A leucine on a helix of the target, a bacterial tetratricopeptide repeat protein, offered the binder a hydrophobic foothold in a site otherwise rich in charged and polar side chains.

Target sequence: MTTLDAFRASTAGEEPPADATPALQGLWWLQRGDWTRAHECVQAHEGERDCDSVHAHLHRQEGDLSNAGYCYRRAGRAIPKDQTLEQEWAALTAEFLARR

The starting design was an 88-residue minibinder: PKEEIKEELIKAIKDYAQGKDVSKEYINELGSKLSKEDQKEVLKRAAEELGLEDVWDDAEWIFEQAGDKGFLEAVVFLALEYRIAKKQ

In silico complex, binder last:
């Protein structure tokens, strides 16, 4: 089981992993289907690049593409034009798990 | 004619981005008179005149992805980028 697979599987539990960064907590809650809680996690850390990346992804998921684009720019990240929402979620999660 | 609409629309978009008294509703109404291809031309020219060529690929993607709302979403994106660039 990969580290990403383990993190994805943890979303069946009640709480994010104890060692999850704020950005990872946002991705965790989003996978649980709790957009509001995911947004709260990253909004508290506006200006931090990883949280701004997740914030952009949240806006992309809700269809607010103008704010999504703005957040990607703040994060210093290109809009992932060739990735689906699920592919982006997995790519961000794998990236942030590798750097935790 | 459509060329006059394009010029008026470019001016309206620039005025909106600069904080002048131009509404999104007015911009959207003018834009609705143009084909999608002409809307994209207007967006590209507005981006160039605002000095935002570096984000054109993103604006274009937003325009293409947001369906019926794509024109206005791209305008809002350019306005947001312009205002942030001017705070520097």
């Amino acid at each position: 089981m990969t580290t990403l697979d383990a993190f994805r599987a943890s979303t069946a539990g009640e709480e994010p992993p104890a060692d999850a960064t704020p950005a990872l907590q946002g991705l965790w809650w989003l996978q649980r289907g709790d957009w509001t809680r995911a947004h709260e996690c990253v909004q508290a850390h506006e200006g931090e690049r990883d949280c701004d990346s997740v914030h952009a992804h949240l806006h992309r998921q809700e269809g607010d593409l103008s704010n999504a684009g703005y957040c990607y720019r703040r994060a210093g990240r290109a809009i992932p034009k060739d990735q689906t929402l699920e592919q982006e979620w997995a790519a961000l999660t794998a990236e942030f798990l590798a750097r935790r | 004619p459509k060329e006059e609409i394009k010029e008026e629309l470019i001016k309206a978009i620039k005025d909106y981005a600069q904080g002048k008294d131009v509404s999104k509703e007015y911009i959207n109404e003018l834009g609705s008179k143009l084909s999608k291809e002409d809307q994209k031309e207007v967006l590209k020219r507005a981006a160039e005149e605002l000095g935002l060529e570096d984000v054109w690929d993103d604006a274009e993607w937003i325009f293409e992805q947001a369906g019926d709302k794509g024109f206005l979403e791209a305008v809002v994106f350019l306005a947001l980028e312009y205002r942030i660039a001017k705070k520097q």

That leucine, target L65, met binder helix 4, while binder helix 5 ran along the target from D64 to R73. All structures and binding changes here were computed, and none was measured. Each candidate was made from the best design so far, called the template, and compared with it.

## Candidate 1: I62L

Binder I62 rested against target L65. The edit I62L likely disfavored complex formation and was dropped. No reliable pose emerged, but since leucine and isoleucine are isomers, side-chain shape may have mattered here.

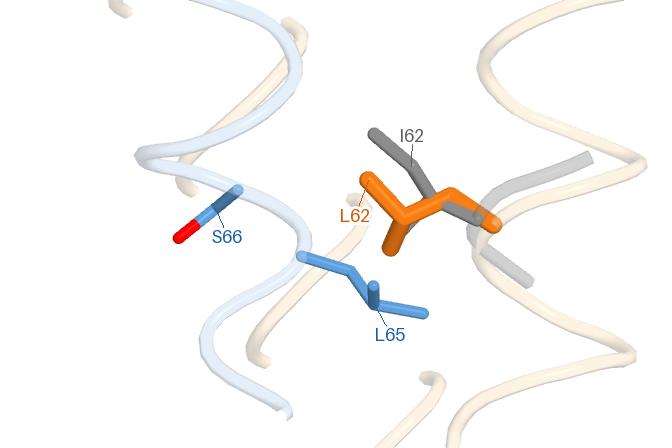
I62L near target L65 and S66, with the old side chain gray, the new one orange and target residues blue. Only one of the repeated predictions is pictured each time, with dashes for its possible hydrogen bonds; the text goes by what most predictions agree on, which may be fewer bonds.

## Candidate 2: L80M

Binder L80, on helix 5, leaned on target Y70. Introducing L80M gave tighter predicted binding, and this candidate became the template. Methionine kept that contact and also reached target S66, perhaps because its longer, flexible chain followed the helix surface more closely.

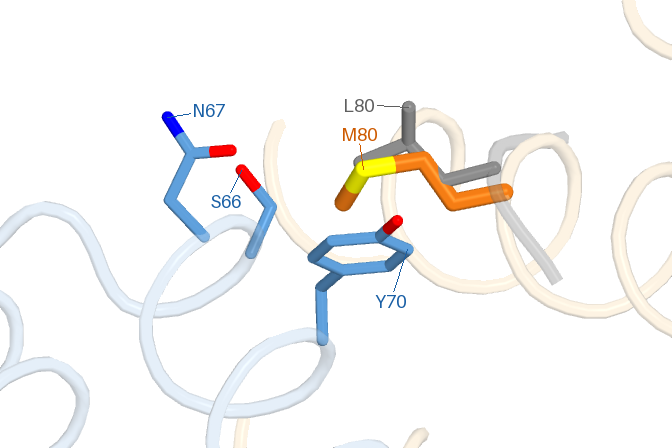
L80M beside target S66, N67 and Y70.

## Candidate 3: E73F/E81Y

Binder E73 hydrogen-bonded to target S66 but sat near the like charge of target D64, while binder E81 formed a salt bridge with target R73. Versus the template, E73F/E81Y was predicted to bind about equally well and was not kept.

F73 lay against target D64 with a backbone hydrogen bond to target S66, and Y81 only grazed target R73. Binder D58 gained a salt bridge to that arginine, while binder F77 and M80 lost contact with target S66. Gains and losses may have canceled.

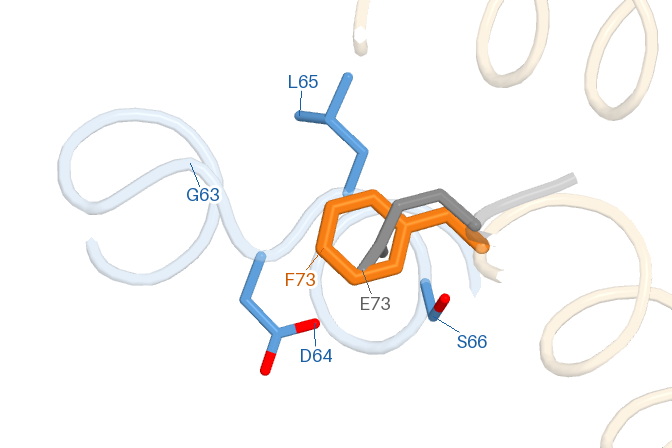
E73F beside target G63, D64, L65 and S66.

## Candidate 4: F77K

Binder F77, on helix 5, covered target S66 and G69. The modelled grip of the F77K variant loosened, so the template stood. Lysine scarcely reached either residue, although binder I84 gained contact with target R73. A positive charge probably suited this uncharged patch, close to the target's arginines, poorly.

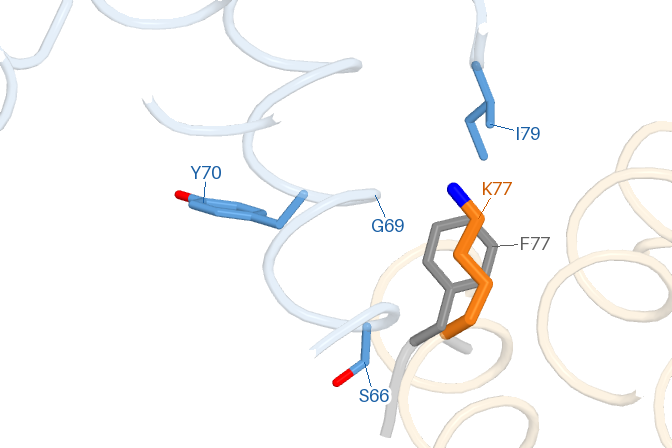
F77K with target S66, G69, Y70 and I79.

## Candidate 5: I62F

This edit put an aromatic ring where binder I62 touched target L65. With I62F in place, predicted binding fell sharply, and isoleucine stayed. The complex could not be modelled with confidence, but a ring too bulky for a snug fit would agree with the sensitivity to shape suggested by I62L.

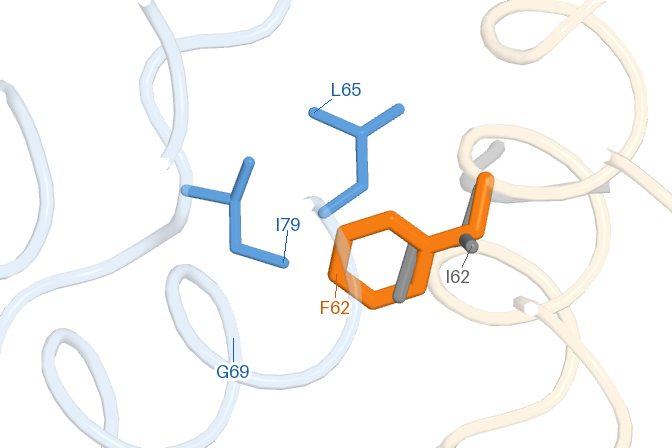
I62F with target L65, G69 and I79.

## Candidate 6: E81K

Binder E81 lay against target R73 and paired with its charge. E81K likely disfavored complex formation strongly and was discarded. There was no dependable pose to inspect, though repulsion between the new lysine and the target's arginine was a plausible cause.

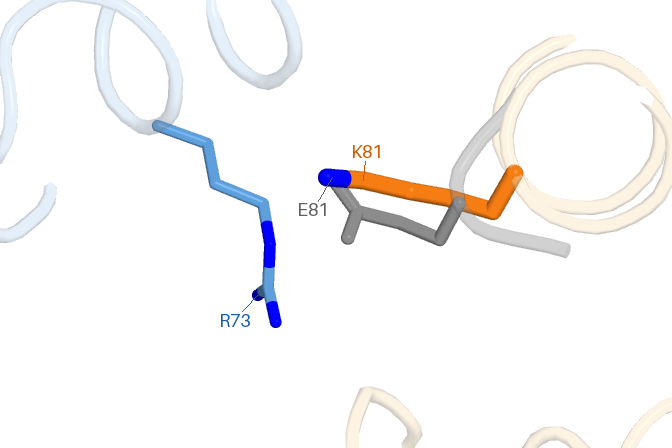
E81K beside target R73.

## Candidate 7: A66S

Binder A66, on helix 4, only brushed target L65. Introducing A66S gave roughly steady predicted binding, and the template was unchanged. Serine made the same marginal contact, suggesting that either small side chain could fit.

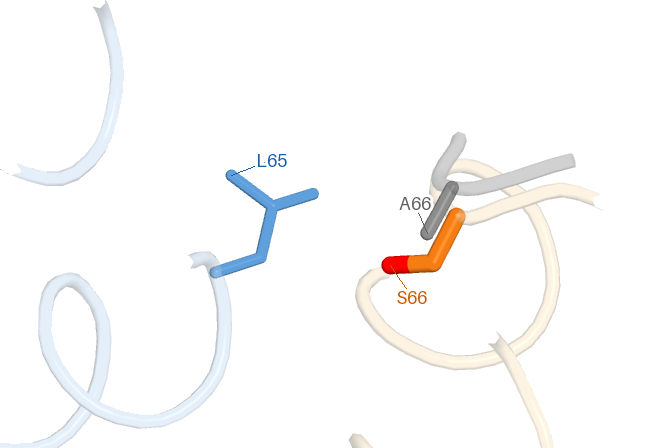
A66S beside target L65.

## Candidate 8: W61G

Binder W61, on helix 4, spanned target L65 and the target's loop residues I79 and K81. Versus the template, W61G was predicted to bind far worse and was rejected. No trustworthy pose remained. Glycine presumably removed a broad packing surface and may also have destabilized the helix.

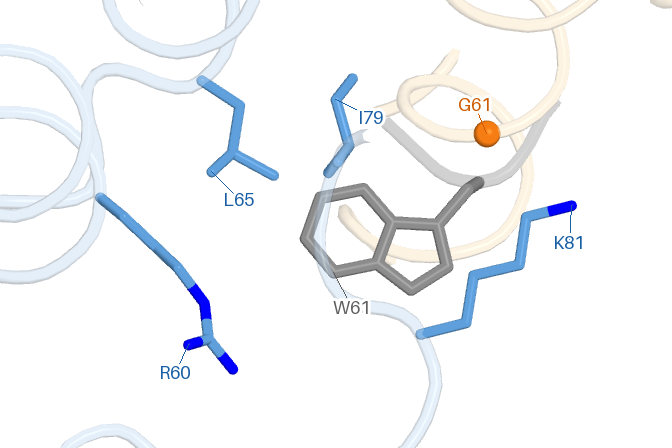
W61G with target R60, L65, I79 and K81.

## Candidate 9: K44E/E81N

Binder K44, on helix 3, had no lasting target contact, whereas binder E81 held its salt bridge to target R73. The computed grip of the K44E/E81N variant neither tightened nor loosened appreciably, and neither edit was kept.

E44 stayed off the interface, N81 touched and hydrogen-bonded to target R73, and binder M80 lost contact with target S66. A neutral hydrogen bond could apparently stand in for the salt bridge, though E81N was not tested alone.

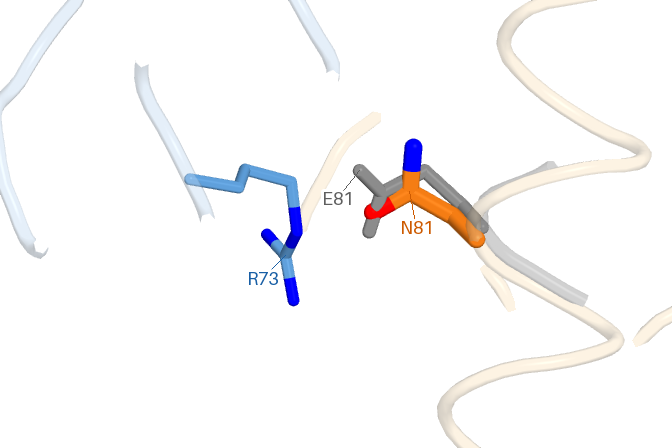
E81N beside target R73.

## Candidate 10: E73Q

Binder E73, on helix 5, hydrogen-bonded to the side chain and backbone of target S66, near the acidic target D64. With E73Q in place, predicted binding rose greatly, making this the new template.

Glutamine hydrogen-bonded to the backbone of target G63, L65 and S66 and settled against target D64, while binder A66 closed onto target L65. The amide probably helped both by removing charge repulsion and by supplying a hydrogen-bond donor that glutamate lacks.

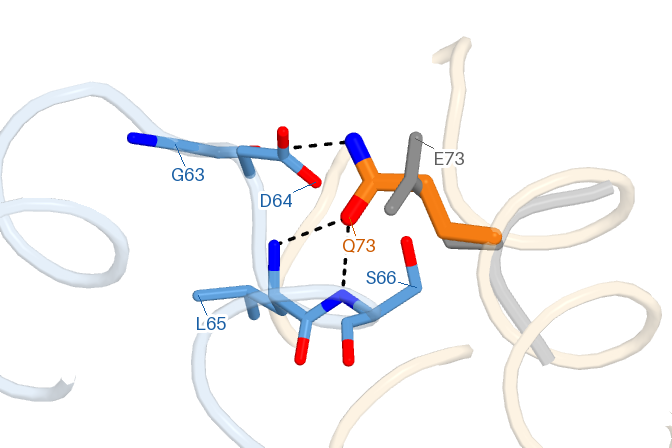
E73Q with target G63, D64, L65 and S66.

## Candidate 11: Q73L

Binder Q73 now held the target's backbone at G63, L65 and S66. Q73L likely disfavored complex formation, so glutamine stayed. Leucine retained only a backbone hydrogen bond to target S66, and binder A66 slipped off target L65. Being uncharged was apparently only part of glutamine's value.

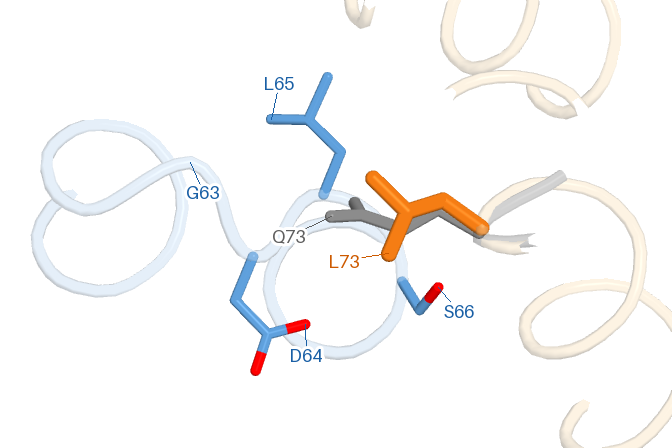
Q73L with target G63, D64, L65 and S66.

## Candidate 12: V22A

Binder V22 lay in a loop with no consistent target contact. Introducing V22A left predicted binding about steady, and the edit was not carried forward. Alanine did not engage the target either, which probably explained the indifference.

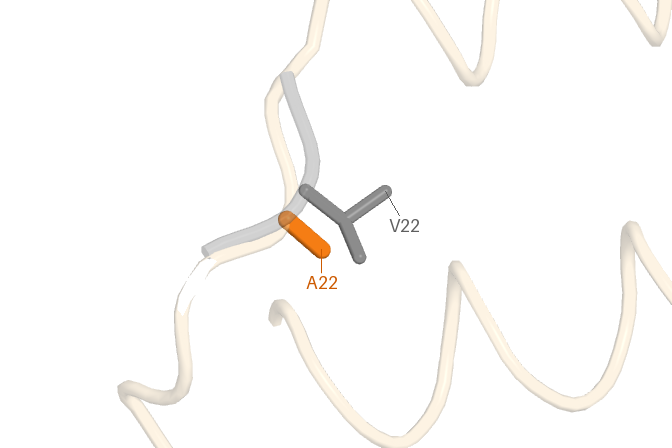
V22A, with no target residue close enough to be drawn.

## Candidate 13: A66Y

In the template, binder A66 nestled against target L65. Versus that design, A66Y was predicted to bind far worse and was set aside. Tyrosine met target G63 instead, and binder Q65 took up contact with target L65. The ring probably could not fit where the methyl group had, forcing a less favorable arrangement.

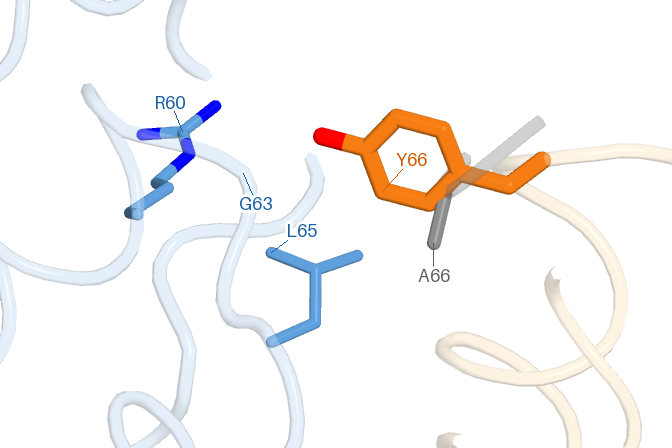
A66Y with target R60, G63 and L65.

## Candidate 14: D68E/Q73L

Binder D68 sat in a loop without a stable target contact, while binder Q73 bonded to the target's backbone. The modelled grip of the D68E/Q73L variant loosened greatly, and the template stood.

E68 found no partner, and L73 again kept only a backbone hydrogen bond to target S66. Binder A66 lost target L65, while binder F77 gained target R73. The drop exceeded that of Q73L alone, hinting at a cost from D68E that the contacts did not explain.

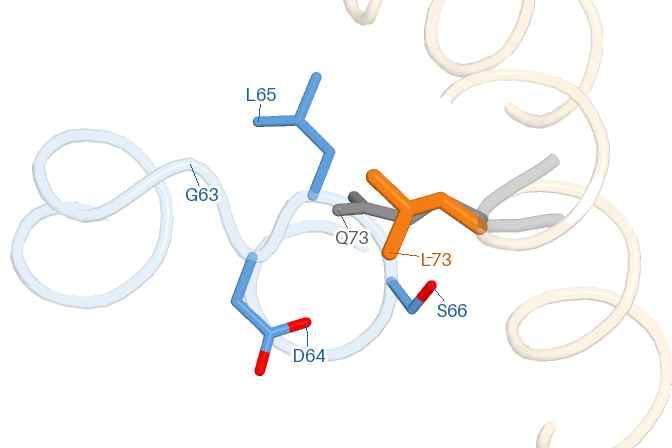
Q73L among target G63, D64, L65 and S66.

## Candidate 15: I62Y/I84E

Binder I62 touched target L65, and binder I84, on helix 5, lay across target Y70 and R73. With I62Y/I84E in place, predicted binding fell steeply, and both edits were dropped. No credible pose was obtained. Earlier losses at binder position 62 made the tyrosine a suspect, but its effect could not be separated from that of I84E.

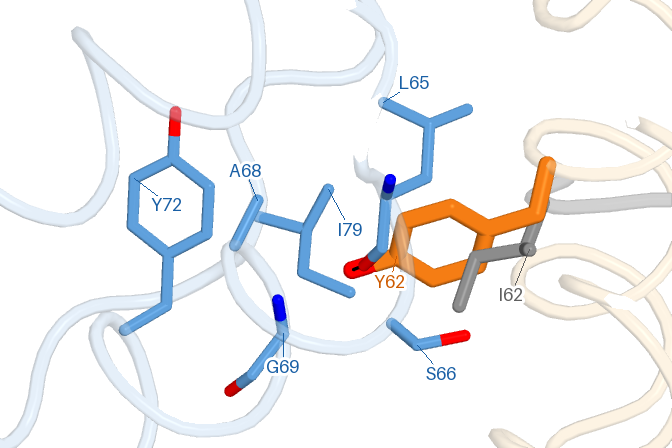
I62Y with target L65, S66, A68, G69, Y72 and I79.

## Candidate 16: F77G/I84W

Binder F77 lay over target S66 and G69, and binder I84 over target Y70 and R73. F77G/I84W likely favored complex formation, and both edits entered the template.

G77 hardly met target S66, while W84 pressed against target Y70 and R74. An indole suits aromatic and arginine neighbors and may have outweighed the lost phenylalanine contacts, or glycine may have let the helix settle differently. Neither edit was tested alone.

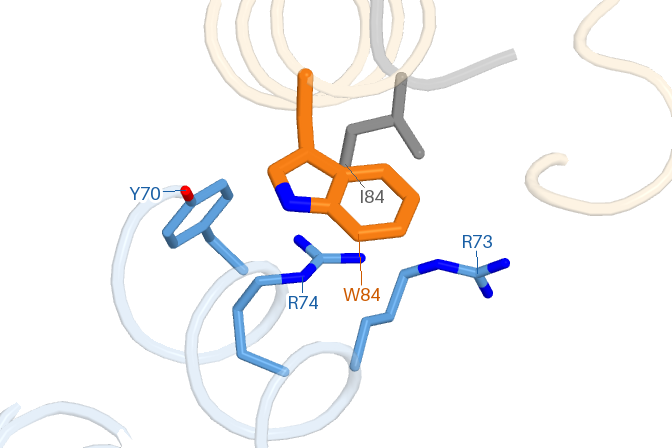
I84W with target Y70, R73 and R74.

## The final design

The best design carried E73Q/F77G/L80M/I84W: PKEEIKEELIKAIKDYAQGKDVSKEYINELGSKLSKEDQKEVLKRAAEELGLEDVWDDAEWIFEQAGDKGFLQAVVGLAMEYRWAKKQ

It was predicted to bind far better than the start, with a confidently modelled interface. Binder D54, D58 and E81 formed salt bridges with target R73, and E81 also paired with target R74. Binder W61 extended its reach to target R60, and binder M80 rested on target N67 and Y70.

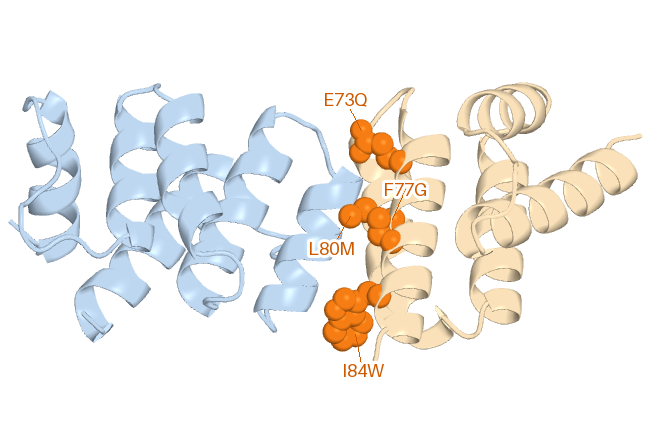
The whole final complex, with the target pale blue, the binder pale orange and side chains that differ from the start as orange spheres.

## What the target wanted

On binder helix 4, the predictions favored a closely fitted hydrophobic surround for target L65: a broad tryptophan at 61, isoleucine at 62 and a small residue at 66. On helix 5, they favored a neutral amide at 73 to bond with the target's backbone, methionine at 80 against target Y70, and an acid, or possibly an amide, at 81 facing target R73. Tryptophan at binder position 84 was favored in combination with glycine at 77.

They argued against stripping the binder's side chain at 61, reshaping or enlarging it at 62, adding a bulky ring at 66, using glutamate or leucine in place of glutamine at 73, and placing lysine at 77 or 81 opposite the target's arginine-bearing helix.